A binder for this site on an archaeal VapC9 PIN-like domain-containing protein faces a mixed chemical problem: the helical surface interleaves greasy side chains with amides and positively charged lysines and arginines. Covering the former risks stranding the latter away from water.

Target sequence: MKKKKVILDTNFLLIPGQFKIDIFTQIENLVKEPIVLCIINKSIKELNQLAVVGKEKDRFAAKLALVLIRQKNLKTLNSFATKRSVDDIIVRKADNNTYVATQDKALRKRLREKKAKIIGMRQKKYLVII

The starting binder is an antibody Fv: VH: QVQLQQSGAELARPGASVKLSCKATGYTFTDYFIQWVKQRPGQGMEWIGAIVPEKGATRYTQKFKGKATLTADKSSSTAFMQLRSLASEDSAVYYCARGSLYDLFEFAYYWGQGTTLTVSS VL: QAVVTQESALTTSPGETVTLTCRSSTGAVTDLHFANWVQEKPDHLFTGLIGGTNNRLPGVPARFSGSLIGDKAALTITGAQTEDEAIYFCALLYDGVWVFGGGTKLTVL

The two are predicted to dock like this:
């Protein structure tokens, strides 16, 4: 049986540091099927920039995200279109076997057109499938 | 193949300003940030700050705010550091070093050869 | 401001294993400090060895390894060679700012 992809956008990976939430455990409990956690390679670039030149709160959250990517063995999805935004890359990779973890309303609208499932955070505390 | 070529030695008077350069070759300049380090004999190394050339965003150690200004010119693949209001304690060797934007956990693998600045009264 | 402390000097012999350490004044060194190790050879020749605690950078000999030992970051040279005689700096990341240790002069006799 093929595993479902869960693609986390850059801002979703900041949640553990910003709100002290274990998003990985919550995603595993929320999605009742085999999954692989994924990140776009360009999101790693965004996190590295935030860890050095970002605002104070974002610097810590970005550092924690980089550590968690290694510790949780997130699969890096490479993109040939290096000039596209992370959001554009995510939409291109999304299908009906894909979950996308994002708080971005504009990205969510585009993902519904691709029949992808969406994971969001409510009340700065818990994750839901939307 | 990656090379960071720094500008030549500088001799300056107290109160003057100097602009040091770091020309990058052998890689895509905007995919990496450039960091600057100060080394005085017997006093170890101090991180001055970093610049992300793509957008010009910078970060400085507090000691160097107001002393150092980092810029980058994407068209020439060159990073610059201006030091103002020079004093004797600014006499040092200054290095640029490249940090990755795509690799996790890489700080500075490639270094320039250093630029010696002497500030004399 | 944080202070990063290293041994000032260590002596070893060819073939021996030596460990250099890197201590933070703010508490235990963790993966969140992204410990880096840099080698300075004579005439200001700097090269990175280890990033992010234990990630050996490209082309660095396998005898160099990084780790966390107790509350410190560590650089271990397994089977030291005469060309390893150098000054070794660690750097730790604090809130977007890197802080260097004072460097360890390694002598290989």
């Amino acid at each position: 049986m093929k595993k479902k992809k869960v693609i986390l956008d850059t801002n979703f990976l900041l949640i553990p540091g910003q709100f002290k939430i274990d998003i990985f455990t919550q995603i595993e409990n929320l999605v009742k099927e085999p999954i692989v956690l994924c990140i776009i390679n360009k999101s790693i670039k965004e996190l590295n920039q935030l860890a050095v030149v970002g605002k104070e709160k974002d610097r810590f959250a970005a550092k924690l995200a980089l550590v968690l990517i290694r510790q949780k063995n997130l699969k890096t999805l490479n993109s040939f279109a290096t000039k596209r935004s992370v959001d554009d890359i995510i939409v291109r990779k999304a299908d009906n076997n894909t979950y996308v973890a994002t708080q971005d309303k504009a990205l969510r609208k585009r993902l519904r057109e691709k029949k992808a499932k969406i994971i969001g955070m409510r009340q700065k505390k818990y994750l839901v499938i939307i | 193949q990656v090379q960071l070529q720094q500008s030549g030695a500088e001799l300056a008077r107290p109160g003057a300003s100097v602009k040091l350069s770091c020309k990058a070759t052998g890689y895509t300049f905007t995919d990496y940030f450039i960091q600057w380090v100060k080394q005085r004999p017997g006093q170890g190394m101090e991180w001055i700050g970093a610049i992300v050339p793509e957008k010009g965003a910078t970060r400085y150690t507090q000691k160097f705010k107001g002393k150092a200004t980092l810029t980058a010119d994407k068209s020439s693949s060159t990073a610059f550091m201006q030091l103002r209001s020079l004093a004797s304690e600014d006499s040092a060797v200054y290095y640029c070093a490249r940090g990755s934007l795509y690799d996790l956990f890489e700080f500075a693998y490639y270094w320039g050869q250093g630029t010696t600045l002497t500030v004399s009264s | 401001q944080a202070v990063v402390t290293q041994e000032s000097a260590l002596t070893t012999s060819p073939g021996e294993t030596v460990t250099l350490t890197c201590r933070s004044s703010t508490g235990a060194v963790t993966d969140l400090h992204f410990a880096n190790w840099v080698q300075e050879k004579p005439d200001h020749l700097f090269t990175g060895l280890i990033g992010g605690t234990n990630n050996r950078l490209p082309g660095v000999p396998a005898r160099f390894s990084g780790s966390l030992i107790g509350d410190k970051a560590a650089l271990t040279i397994t089977g030291a060679q005469t060309e390893d005689e150098a000054i070794y700096f660690c750097a730790l990341l604090y809130d977007g700012v890197w802080v260097f240790g004072g460097g360890t002069k390694l002598t290989v006799l």

Numbering runs sequentially along each chain. All structures and effects here are a model's predictions, plausible but not verified by measurement. Each trial modifies the incumbent, the best design so far, and is compared with it.

In trial 1, do heavy-chain Leu104 to Pro and light-chain Asn55 to Thr make a weaker binder?

Prediction: Not weaker; stronger, in fact, and both are kept. Pro104, in CDR-H3, preserves leucine's packing against target Ile44 and Leu66, and may stiffen the loop. Thr55, in CDR-L2, hydrogen-bonds to target Arg70, where asparagine had no steady contact. Heavy-chain Ser100 also gains a backbone hydrogen bond to target Asn48. Either substitution could be responsible.

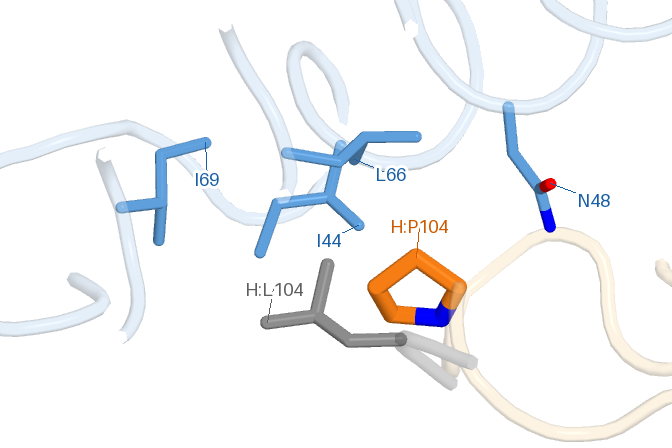
Heavy-chain Leu104 to Pro, with the old side chain gray, the new one orange, and target Ile44, Asn48, Leu66 and Ile69 blue. The close-ups each come from a single predicted structure, whose polar contacts are dashed; the discussion ignores those that don't recur across predictions.

Would trial 2, light-chain Leu93 to Phe, give a stronger or a weaker candidate?

Prediction: Weaker, it seems, so leucine stays. Both residues at this CDR-L3 position pack against target Lys63, and phenylalanine adds a backbone hydrogen bond to it. These contacts do not explain the decline.

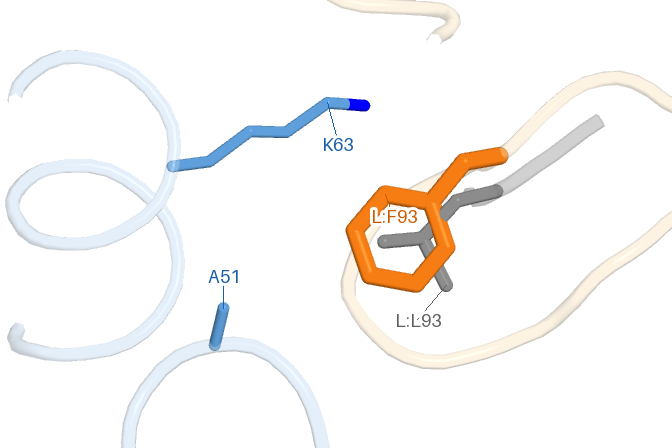
Light-chain Leu93 to Phe, with target Ala51 and Lys63.

Is trial 3 likely to strengthen binding, with heavy-chain Asp103 to Asn, Pro104 to Ile and Ala108 to Gly, plus light-chain Asp31 to Glu?

Prediction: No, it probably weakens it. Ile104 keeps target Leu66 but loses Ile44. Asn103 gains a backbone hydrogen bond to target Asn48, while heavy-chain Ser100 and Phe33 lose their contacts there. Glu31 packs on target Val67 as aspartate did, and position 108 stays out of contact. A less snug CDR-H3 may be the cost.

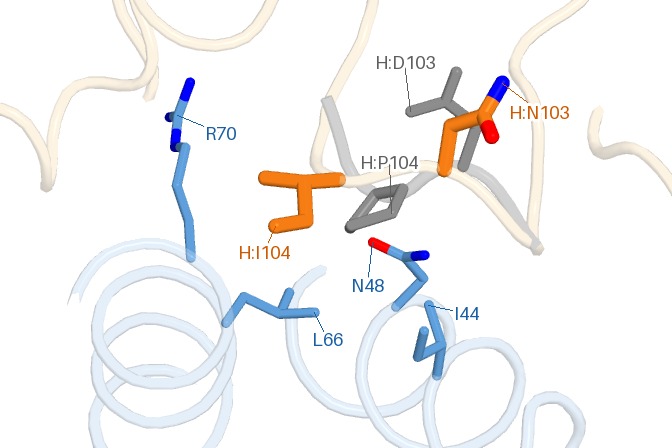
Heavy-chain Pro104 to Ile and Asp103 to Asn, with target Ile44, Asn48, Leu66 and Arg70.

Trial 4 combines heavy-chain Val52 to Tyr with light-chain Gly52 to Trp, Thr55 to Tyr and Asp95 to Val. Is affinity predicted to rise or fall?

Prediction: It falls sharply. Val95 cannot keep aspartate's salt bridge to target Arg59, and Tyr55 replaces the hydrogen bond to target Arg70 with packing. Heavy-chain Tyr52 trades target Val53 for Lys45, while light-chain Trp52 adds packing on target Leu66, Val67 and Arg70. Extra bulk apparently fails to compensate for depriving the arginines of polar partners.

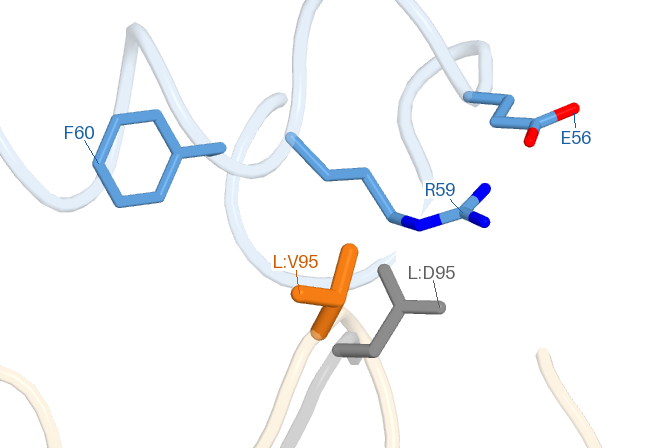
Light-chain Asp95 to Val, with target Glu56, Arg59 and Phe60.

Does heavy-chain Gly99 to Arg, in trial 5, weaken the binder?

Prediction: No, it strengthens it, and this becomes the incumbent. Glycine made no steady contact from CDR-H3, whereas the long arginine hydrogen-bonds to target Asn48. Heavy-chain Phe105 also gains packing on target Leu66 and Val67. Together these may outweigh several lost light-chain contacts.

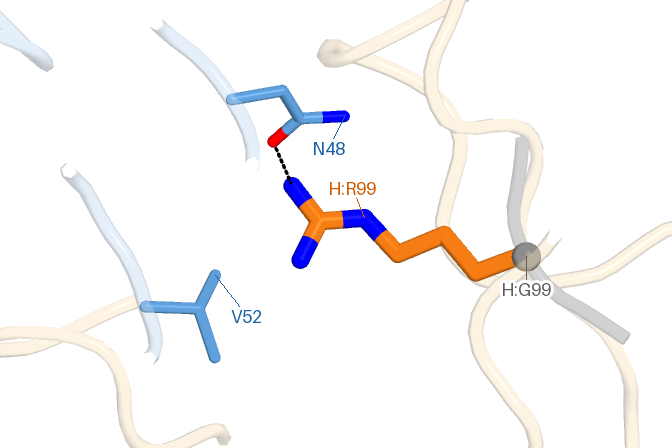
Heavy-chain Gly99 to Arg, with target Asn48 and Val52.

Would trial 6 yield a stronger or a weaker candidate through heavy-chain Val52 to Glu, Ala57 to Arg and Arg99 to Leu, with light-chain Phe34 to Met?

Prediction: Much weaker, it seems. Leu99 loses the bond to target Asn48, and Met34 only grazes target Lys63 and Val67, where the ring packed. In CDR-H2, Glu52 hydrogen-bonds to target Gln49 but gives up Val53, which Arg57 still contacts. Thinner nonpolar packing plausibly contributes.

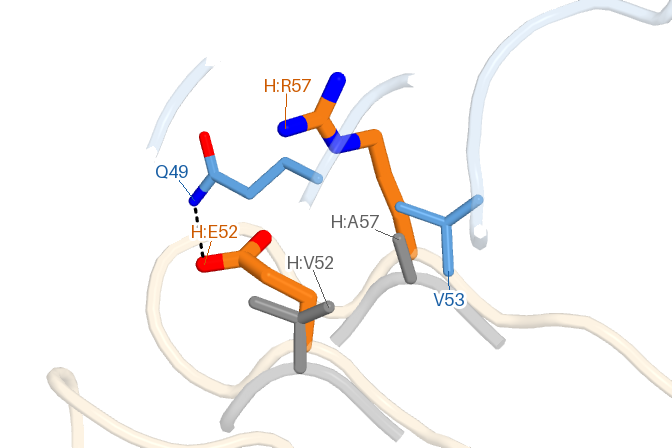
Heavy-chain Val52 to Glu and Ala57 to Arg, with target Gln49 and Val53.

Is light-chain Leu93 to Phe likely to strengthen binding in trial 7, with heavy-chain Arg99 now present?

Prediction: No, it is probably neutral, and the incumbent stands. Leucine here only brushes target Lys63, while phenylalanine packs against Ala51, Val52 and Lys63. Light-chain Phe34, however, loses target Val67. The contrast with trial 2 suggests that this ring's value depends on its surroundings.

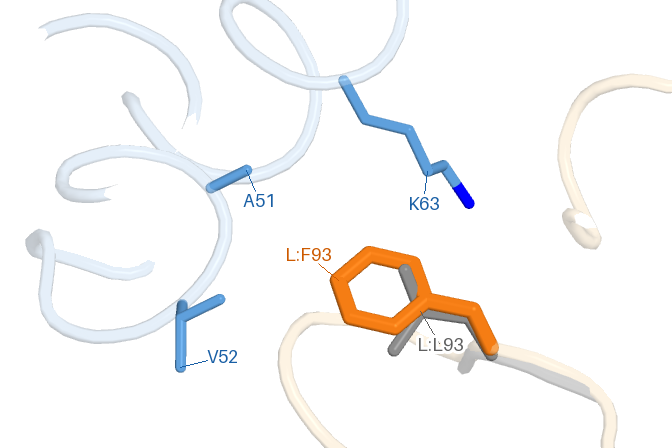
Light-chain Leu93 to Phe, with target Ala51, Val52 and Lys63.

Does trial 8 lose or gain predicted affinity with heavy-chain Phe107 to Pro and light-chain Asp31 to Glu, Leu93 to Phe and Val97 to Ile?

Prediction: It gains, and all four are carried forward. In CDR-L1, the longer Glu31 packs on target Val67 and forms a salt bridge with Arg70, both of which aspartate scarcely reached. Phe93 again covers target Ala51, Val52 and Lys63. Positions 107 and 97 make no steady contact before or after, and heavy-chain Arg99 loses its bond to target Asn48. The salt bridge is an attractive explanation, but Glu31 did not form it in trial 3 and is never tested alone.

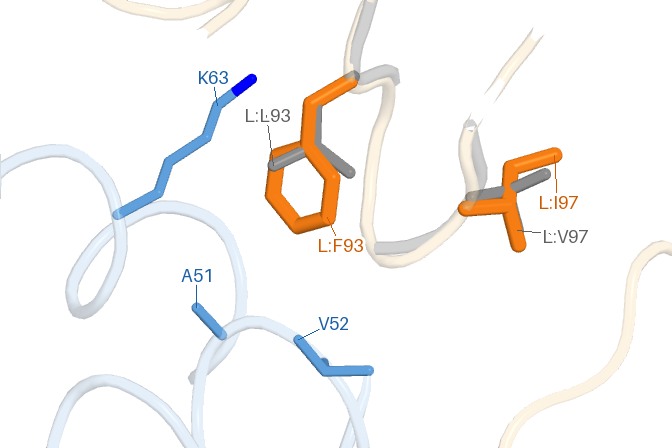
Light-chain Leu93 to Phe and Val97 to Ile, with target Ala51, Val52 and Lys63.

In trial 9, do heavy-chain Thr58 to Val, Leu101 to Trp and Tyr102 to Trp, alongside light-chain Leu32 to Tyr, make a weaker binder?

Prediction: Yes, far weaker. Trp101 loses target Gln49 and the backbone bond to Asn48, and Trp102 loses target Lys45. Tyr32 gives up target Phe60 and the backbone bond to Lys63, while neighboring Glu31 loses its salt bridge. Position 58 remains peripheral. The larger rings probably fit these close contacts poorly.

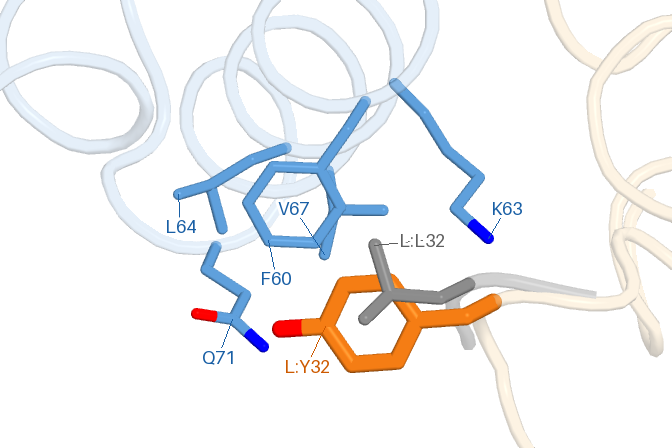
Light-chain Leu32 to Tyr, with target Phe60, Lys63, Leu64, Val67 and Gln71.

Would heavy-chain Pro104 to Val make trial 10 a stronger or a weaker candidate?

Prediction: Considerably weaker, it seems. Valine abandons target Leu66 for Asn48 and Val52, making a backbone hydrogen bond to Asn48. Light-chain Leu32 loses its backbone bond to target Lys63. Proline's ring may hold a loop shape that valine, like isoleucine earlier, does not.

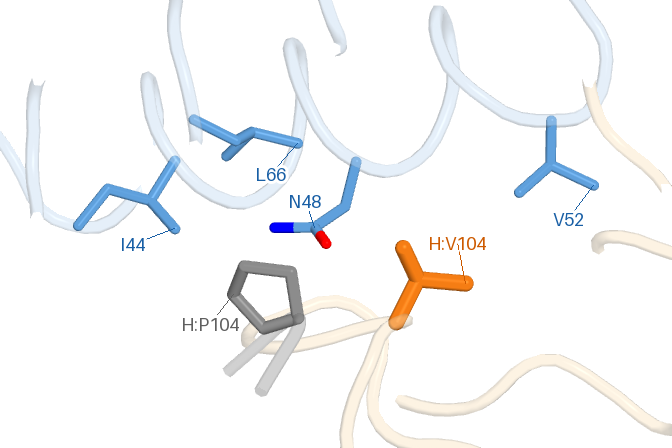
Heavy-chain Pro104 to Val, with target Ile44, Asn48, Val52 and Leu66.

Are heavy-chain Arg59 to Thr and Leu101 to Phe, in trial 11, likely to strengthen binding?

Prediction: No, they probably weaken it. Thr59 removes a positive charge near the target's own Arg59 but forfeits a hydrogen bond to the backbone of target Val52. Phe101 retains leucine's contacts. Heavy-chain Glu54 also loses its salt bridge to target Lys45, so the polar losses may outweigh the relieved repulsion.

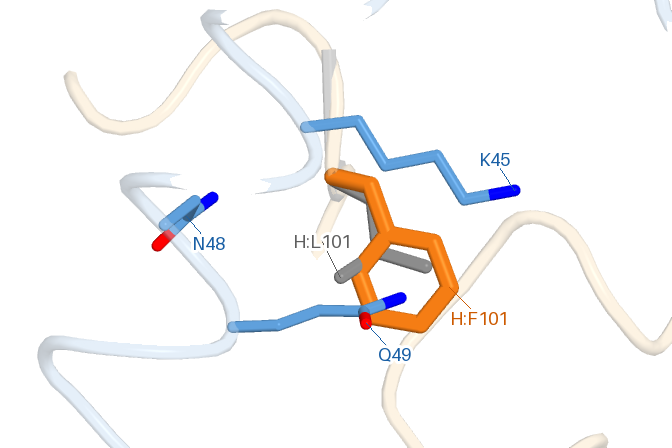
Heavy-chain Leu101 to Phe, with target Lys45, Asn48 and Gln49.

Does heavy-chain Lys55 to Arg, in trial 12, lose or gain predicted affinity?

Prediction: Neither, and lysine stays. From CDR-H2, arginine hydrogen-bonds to target Gln49, which lysine hardly touched. Perhaps that bond merely replaces one to water.

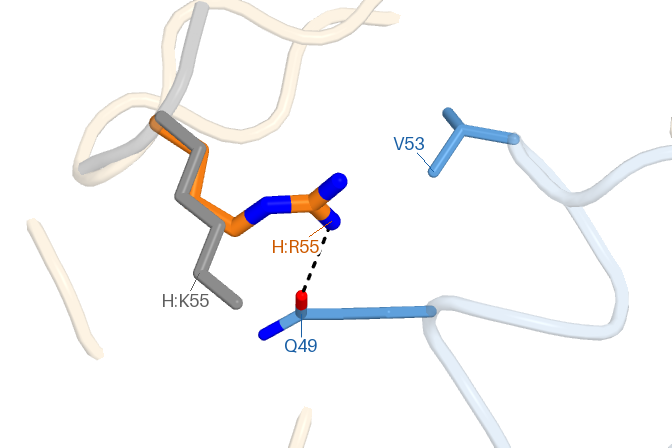
Heavy-chain Lys55 to Arg, with target Gln49 and Val53.

Does trial 13 make a weaker binder with heavy-chain Phe33 to Gln, Thr58 to Val, Arg59 to Trp and Phe105 to Tyr?

Prediction: Yes, markedly weaker. Previously, Phe33 in CDR-H1 packed on target Asn48 and Val52, Arg59 bonded to the latter's backbone, and Phe105 lay against target Arg70. Position 58 was marginal. The variant has no reliably modelled binding arrangement, so its contacts cannot explain the drop.

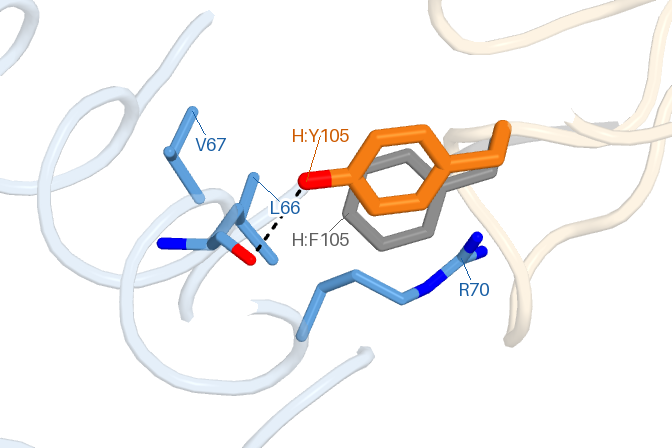
Heavy-chain Phe105 to Tyr, with target Leu66, Val67 and Arg70.

Would trial 14 be a stronger or a weaker candidate, with heavy-chain Tyr102 to Glu and light-chain Phe34 to Asn, Phe93 to Ile and Asp95 to Ser?

Prediction: Weaker, it seems. Glu102 loses tyrosine's packing on target Asn41 and Lys45. Asn34 and Ile93 only skim target Lys63, leaving what the rings covered. Ser95 hydrogen-bonds to target Arg59 but cannot form a salt bridge. Reduced packing and charge pairing probably both matter.

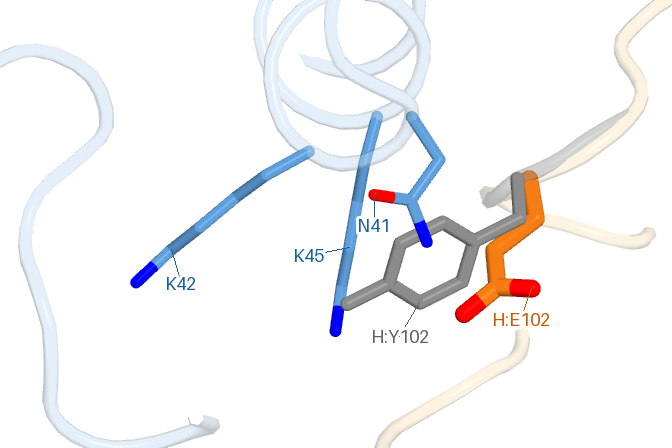
Heavy-chain Tyr102 to Glu, with target Asn41, Lys42 and Lys45.

The best design overall comes from trial 8 and is predicted to bind far better than the start, with a confidently modelled interface. It carries heavy-chain Arg99, Pro104 and Pro107, and light-chain Glu31, Thr55, Phe93 and Ile97.

Final sequence: VH: QVQLQQSGAELARPGASVKLSCKATGYTFTDYFIQWVKQRPGQGMEWIGAIVPEKGATRYTQKFKGKATLTADKSSSTAFMQLRSLASEDSAVYYCARRSLYDPFEPAYYWGQGTTLTVSS VL: QAVVTQESALTTSPGETVTLTCRSSTGAVTELHFANWVQEKPDHLFTGLIGGTNTRLPGVPARFSGSLIGDKAALTITGAQTEDEAIYFCALFYDGIWVFGGGTKLTVL

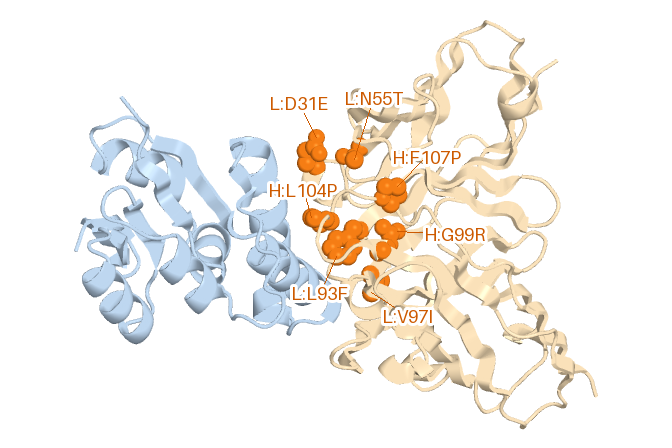
The final complex, with the target pale blue, the binder pale orange, and side chains that differ from the start as orange spheres.

The predictions favor acidic partners for the target's positive charges: heavy-chain Glu54 for Lys45, light-chain Asp95 for Arg59, and light-chain Glu31 for Arg70, supported by hydrogen bonds from light-chain Asn54 and Thr55. They favor close nonpolar packing from heavy-chain Phe33, Val52, Leu101 and Tyr102 along the target stretch from Asn41 to Val53, and from light-chain Leu32, Phe34 and Phe93 around target Lys63 and Val67.

The clearest single-position preferences are heavy-chain Arg99 over glycine and Pro104, against target Leu66, over valine. Although mostly from combined substitutions, the predictions argue against crowding snug positions with larger rings, stripping existing aromatic contacts, or sacrificing salt bridges.